How does a binder hold a surface where acidic, basic and nonpolar side chains lie side by side? That is the problem posed by a site spanning a helix, a strand and nearby loops on a PH domain-containing protein from Clostridiales Family XVII. Incertae Sedis. Every structure and binding outcome here comes from prediction, and none has been measured.

Target sequence: MADAPTPIMFAIVTTDKDAVHGGMAPVFVAPNEIERDRVAMWLSRITNAIVHDLHNGTVILTVNQSEPG

Starting nanobody: EVQLVESGGGLVQPGGSLRLSCAASGRTSSIGSMAWFRQAPGQEREFVAGIRLYDGETLYADSVRGRFTNSRDNSKNTLYLQMNSLRAEDTAVYYCAATRLSSPHALTDPEFMDYWGQGTLVTVSS

Numbering runs sequentially along each chain, not by an antibody scheme. The starting nanobody meets the target mainly through CDR3, which lies against the helix, while Arg27 in CDR1 reaches target Asn48 and Glu67. Each mutant is made from, and compared with, the current lead, the best design so far.

## Mutant 1: Y54E

Would you expect Y54E to improve, impair or maintain binding? It likely improves it.

In CDR2, Tyr54 only grazes target His55, whereas glutamate forms a hydrogen bond to it. A carboxylate is a good acceptor for a histidine NH, which may explain the gain. This mutant becomes the current lead.

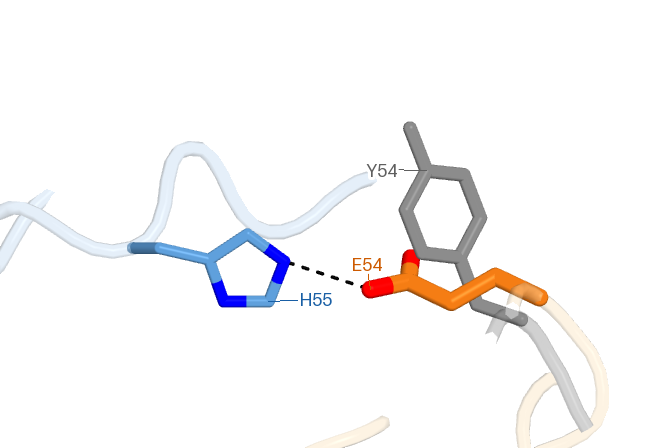
Y54E beside target His55, with the old side chain gray, the new one orange and the target blue. Throughout, dashed lines are the polar contacts of just the one model drawn; the text goes by what most predictions agree on, which may be fewer bonds.

## Mutant 2: M113E

What is your call on M113E: keep, cut or indifferent? Indifferent; predicted binding is about flat.

Met113 in CDR3 hydrogen-bonds to target Arg45 through its backbone. Glutamate makes only marginal contact with that arginine, and no salt bridge forms despite their opposite charges. Methionine stays.

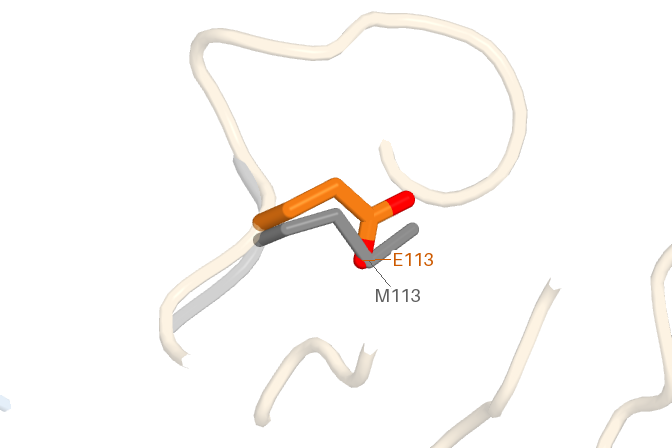
M113E, with no target residue near enough to draw.

## Mutant 3: S102H and P104W

Is binding preserved with S102H and P104W together? It is predicted to be preserved and improved.

In CDR3, Ser102 just brushes target Asp53. Histidine rests against Val51 and Asp53 on the target strand and hydrogen-bonds to the Val51 backbone. Neither proline nor tryptophan at binder position 104 keeps a steady contact. The contacts point to histidine, but the replacements are not tested apart. Both join the current lead.

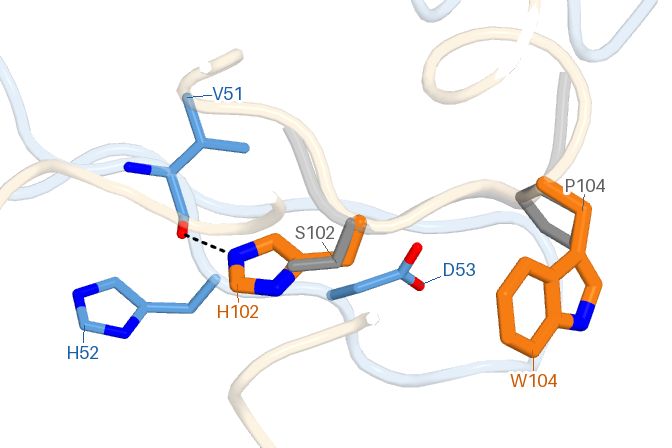
S102H and P104W with target Val51, His52 and Asp53.

## Mutant 4: H102R

Does H102R strengthen binding, weaken it or leave it alone? It likely weakens it.

Arginine keeps the hydrogen bond to the target's Val51 backbone and still lies against Asp53, but loses the packing with Val51 and forms no salt bridge. A compact ring may fit this strand better than a long, flexible chain. Histidine stays.

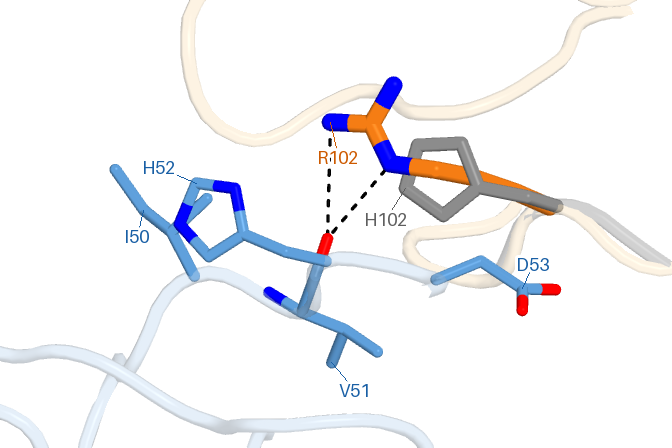
H102R with target Ile50, Val51, His52 and Asp53.

## Mutant 5: H102T

Should H102T be kept, cut or treated as neutral? Cut; computed binding worsens.

Threonine hydrogen-bonds to target Asp53, but gives up histidine's packing and its bond to the target backbone. Both arginine and threonine lose the packing against target Val51, which suggests that this contact matters.

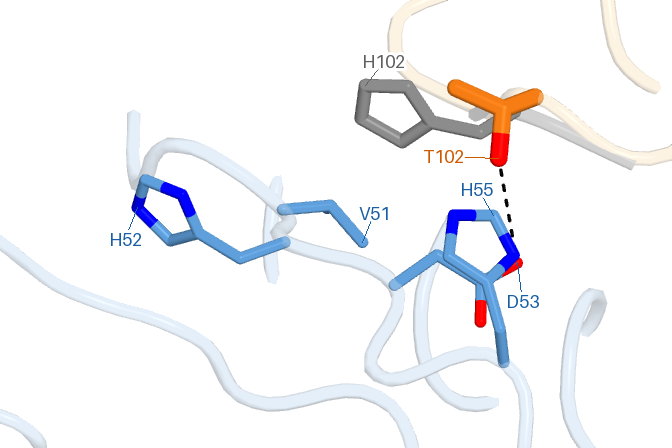
H102T with target Val51, His52, Asp53 and His55.

## Mutant 6: M113Y

Does binding hold up in the M113Y mutant? No, it is predicted to fall sharply.

Binder Met113 contacts target Arg45 through its backbone, which tyrosine could also offer, yet the mutant has no reliable bound structure. The contacts do not explain this. Since glutamate is tolerated, the bulky ring may disturb the loop. The current lead stands.

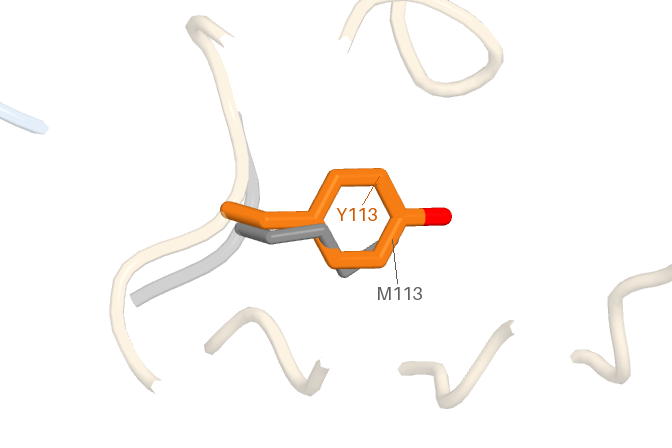
M113Y, with no target residue within drawing range.

## Mutant 7: L101I and A106G

Do L101I and A106G together improve, impair or maintain binding? They likely impair it severely.

In CDR3, Leu101 sits against target Asp37 and Val51, spanning helix and strand, while Ala106 scarcely reaches Asp37. The mutant cannot be placed with confidence. Isoleucine branches closer to the backbone and glycine adds flexibility, so either could be responsible. Neither is kept.

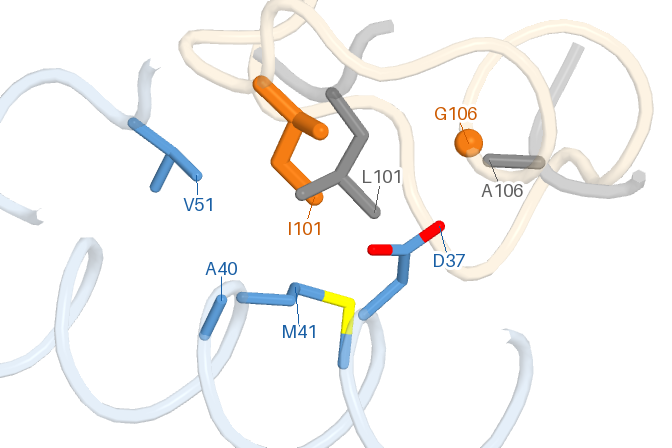
L101I and A106G with target Asp37, Ala40, Met41 and Val51.

## Mutant 8: R100N

Keep, cut or indifferent: where does R100N fall? Indifferent; modelled binding hardly moves.

Arg100 in CDR3 leans on target Ser44 and hydrogen-bonds to its backbone, its side chain and target Asn48. Asparagine retains just the bond to the Ser44 side chain, so arginine's other contacts may add little. The current lead keeps arginine.

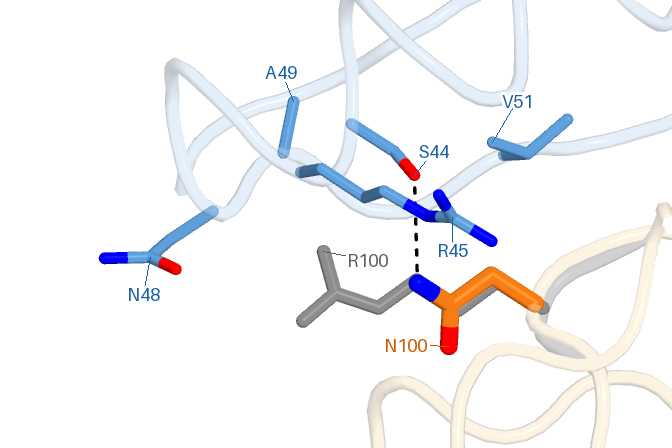
R100N with target Ser44, Arg45, Asn48, Ala49 and Val51.

## Mutant 9: E111M and F112R

Is binding preserved when E111M accompanies F112R? No, a large drop is predicted.

In CDR3, Glu111 forms a salt bridge with target Arg38, and Phe112 covers target Asp37, Arg38 and Met41. The mutant yields no dependable complex. It removes an acid and puts a positive charge near Arg38 in place of a ring; either change could hurt. Both are dropped.

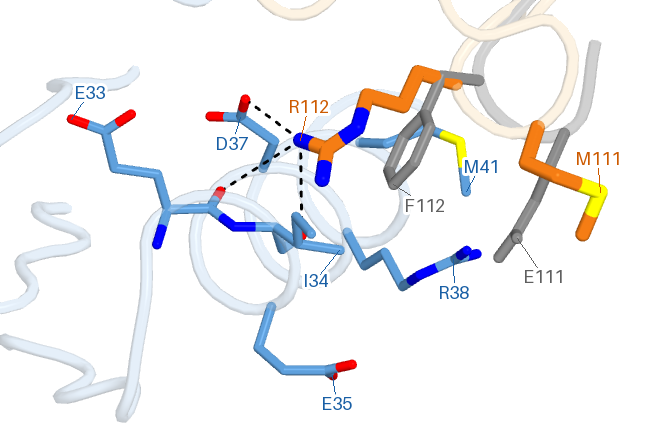
E111M and F112R with target residues including Ile34, Asp37, Arg38 and Met41.

## Mutant 10: A106R

Will A106R help binding, harm it or make no difference? It likely harms it greatly.

Binder Ala106 has only a glancing contact with target Asp37. Arginine could in principle pair with that acid, but no convincing bound structure emerges. There may be too little room for a long side chain. Alanine stays.

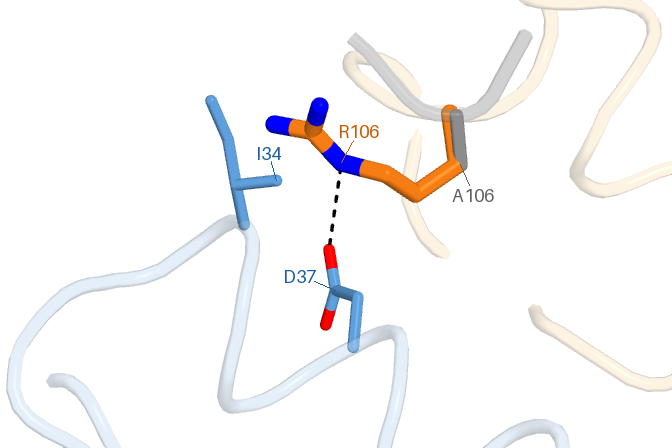
A106R with target Ile34 and Asp37.

## Mutant 11: F112L

What is your verdict on F112L: keep, cut or indifferent? Cut; predicted binding is far worse.

Binder Phe112 lies across Asp37, Arg38 and Met41 of the target helix, and with leucine the binding mode becomes uncertain. Nonpolar character alone seems insufficient, perhaps because this surface needs a broad, flat ring.

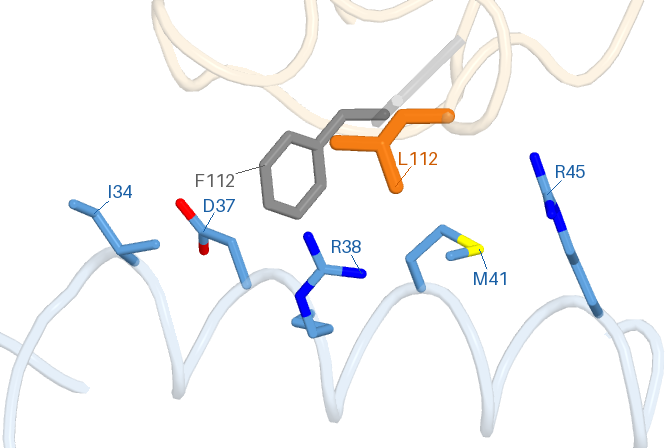
F112L with target Ile34, Asp37, Arg38, Met41 and Arg45.

## Mutant 12: D114F

Does the D114F mutant retain binding? Yes, and binding is predicted to improve.

Asp114 in CDR3 forms a salt bridge with target Arg45. Phenylalanine exchanges it for packing against target Met41, Ser44 and Arg45, while binder Arg100 stops leaning on Ser44. An exposed salt bridge competes with water, so covering methionine and the carbon chain of arginine may be worth more. This mutant becomes the current lead.

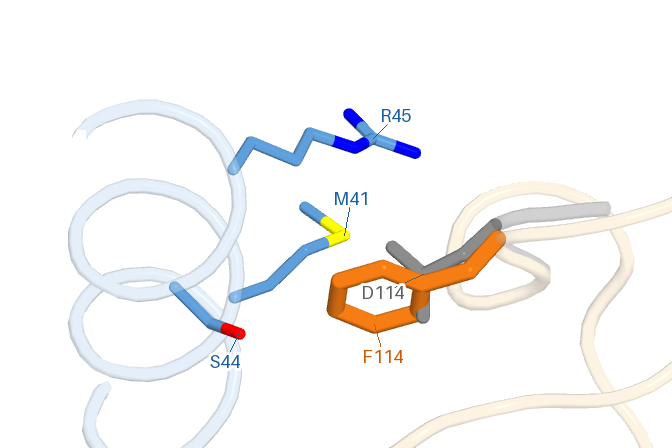
D114F with target Met41, Ser44 and Arg45.

## Mutant 13: L101K and F114L

Would L101K with F114L improve, impair or maintain binding? The pair likely impairs it severely.

Binder Leu101 contacts target Asp37 and Val51, and binder Phe114 covers target Met41, Ser44 and Arg45. The mutant's contacts cannot be assigned reliably. Burying a lysine charge could be costly, as could losing the ring, and the effects cannot be separated. Neither replacement is kept.

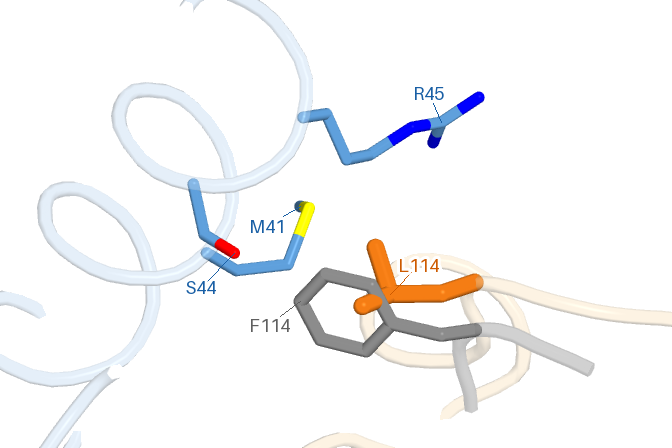
F114L with target Met41, Ser44 and Arg45.

## Mutant 14: R27K and L101R

Is R27K with L101R one to keep, cut or call neutral? Cut; computed binding is much worse.

Binder Arg27 hydrogen-bonds to the backbone and side chain of target Asn48, an arrangement lysine may struggle to copy. L101R puts a charge where leucine meets target Asp37 and Val51. No trustworthy complex results. Each mutant that changes Leu101 fares badly, but each also carries another replacement.

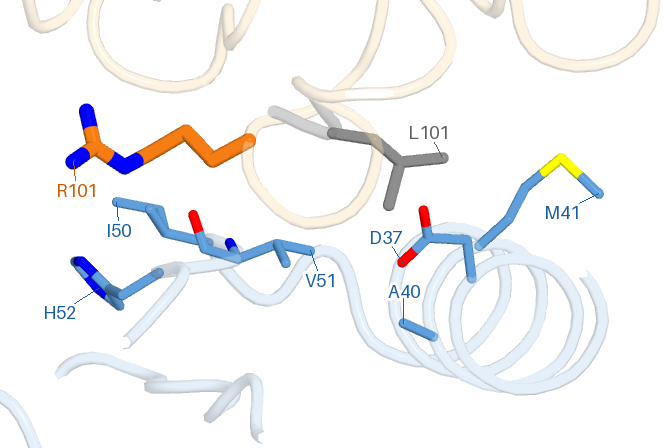
L101R laid onto the earlier design's pose, with target residues including Asp37, Ala40, Met41 and Val51.

## Mutant 15: F112T

Is binding maintained with F112T? No, it is predicted to be greatly reduced.

In the current lead, Phe112 rests on target Ile34, Asp37, Arg38 and Met41. With threonine, the nanobody finds no well-defined position. As with leucine, a smaller side chain probably cannot cover this stretch of helix. Phenylalanine stays.

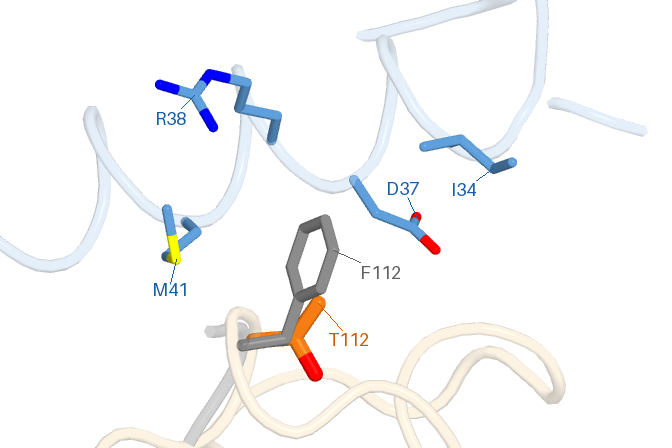
F112T with target Ile34, Asp37, Arg38 and Met41.

## Mutant 16: S103V

Does S103V raise, lower or maintain affinity? It likely lowers it a great deal.

Ser103 in CDR3 hydrogen-bonds to target Asp37. Valine, lacking a hydroxyl, instead presses against target Asp37 and Asp53, plausibly shielding these acids from water without offering a polar partner.

Other contacts shift too. Binder Arg100, Leu101 and His102 gain contacts with target Asn48, Met41 and Val51 respectively, but binder Arg27 loses its bonds to Asn48 and Leu101 comes off Asp37. Serine stays.

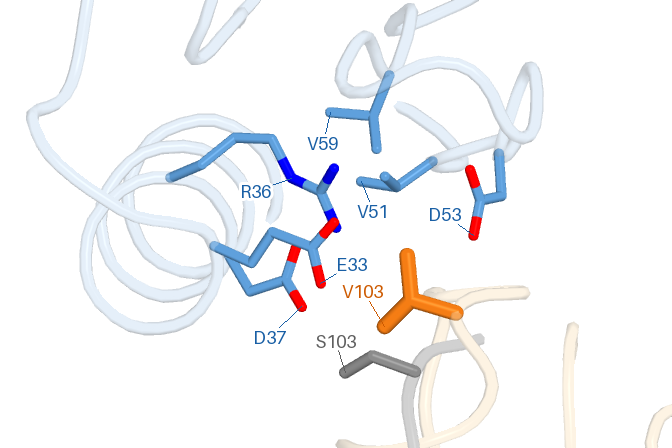
S103V with target residues including Arg36, Asp37, Val51 and Asp53.

## Mutant 17: R100L and F112S

How would you call R100L with F112S: keep, cut or indifferent? Cut; modelled binding falls steeply.

Leucine cannot reproduce the side-chain hydrogen bonds of binder Arg100 at target Ser44 and Asn48, and serine removes the binder's Phe112 ring from the helix. No reliable complex is predicted. Earlier single replacements make F112S the likelier cause, though R100L is not tested alone. Neither is kept.

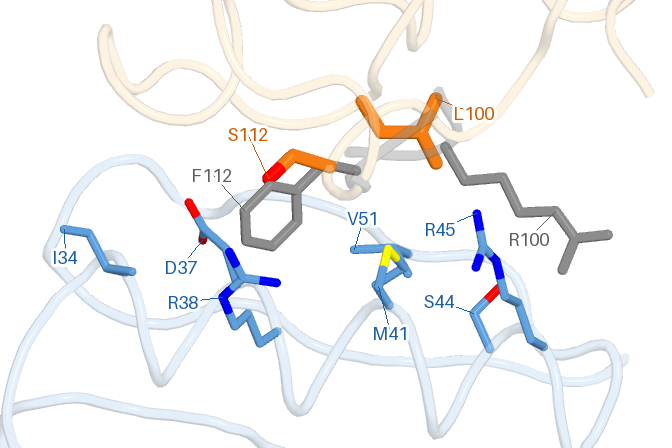
R100L and F112S with target residues including Ile34, Asp37, Arg38, Met41 and Ser44.

## The resulting design

The best design is mutant 12, carrying Y54E, S102H, P104W and D114F. It is predicted to bind far better than the starting nanobody, with moderate confidence in the modelled interface.

Final sequence: EVQLVESGGGLVQPGGSLRLSCAASGRTSSIGSMAWFRQAPGQEREFVAGIRLEDGETLYADSVRGRFTNSRDNSKNTLYLQMNSLRAEDTAVYYCAATRLHSWHALTDPEFMFYWGQGTLVTVSS

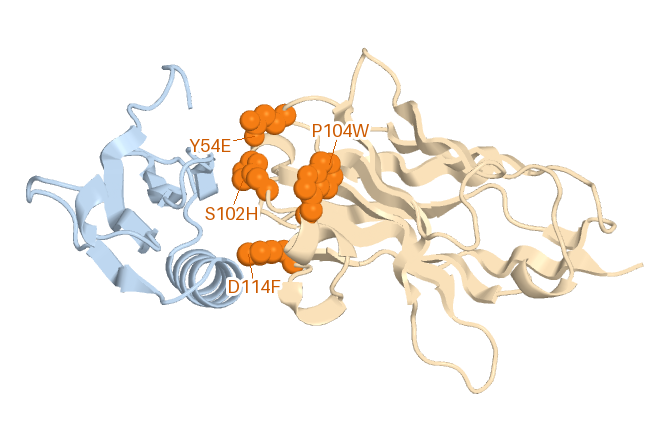
The final complex, with the target pale blue, the binder pale orange and side chains that differ from the start as orange spheres.

## What this target wants

The predictions favor a CDR3 that covers the target helix with aromatic rings: Phe112 over target Ile34, Asp37, Arg38 and Met41, and Phe114 over target Met41, Ser44 and Arg45. At the strand they favor binder His102, which both packs and hydrogen-bonds at target Val51. Binder Leu101 links the two surfaces and seems worth retaining, though it is never changed alone.

Among polar contacts, they favor a small hydroxyl at binder position 103 for target Asp37, and glutamate at 54 for target His55. Binder Arg27 and Glu111 partner target Asn48 and Arg38, but their individual worth is untested, as is that of binder Trp104. The binder tolerates asparagine at 100 and glutamate at 113.

The predictions disfavor smaller, nonaromatic side chains at binder position 112, valine at 103, tyrosine at 113, threonine at 102, and arginine at 102 or 106, even with target acids nearby. On this charged surface, close fit and well-placed hydrogen bonds appear to matter more than simply matching charges.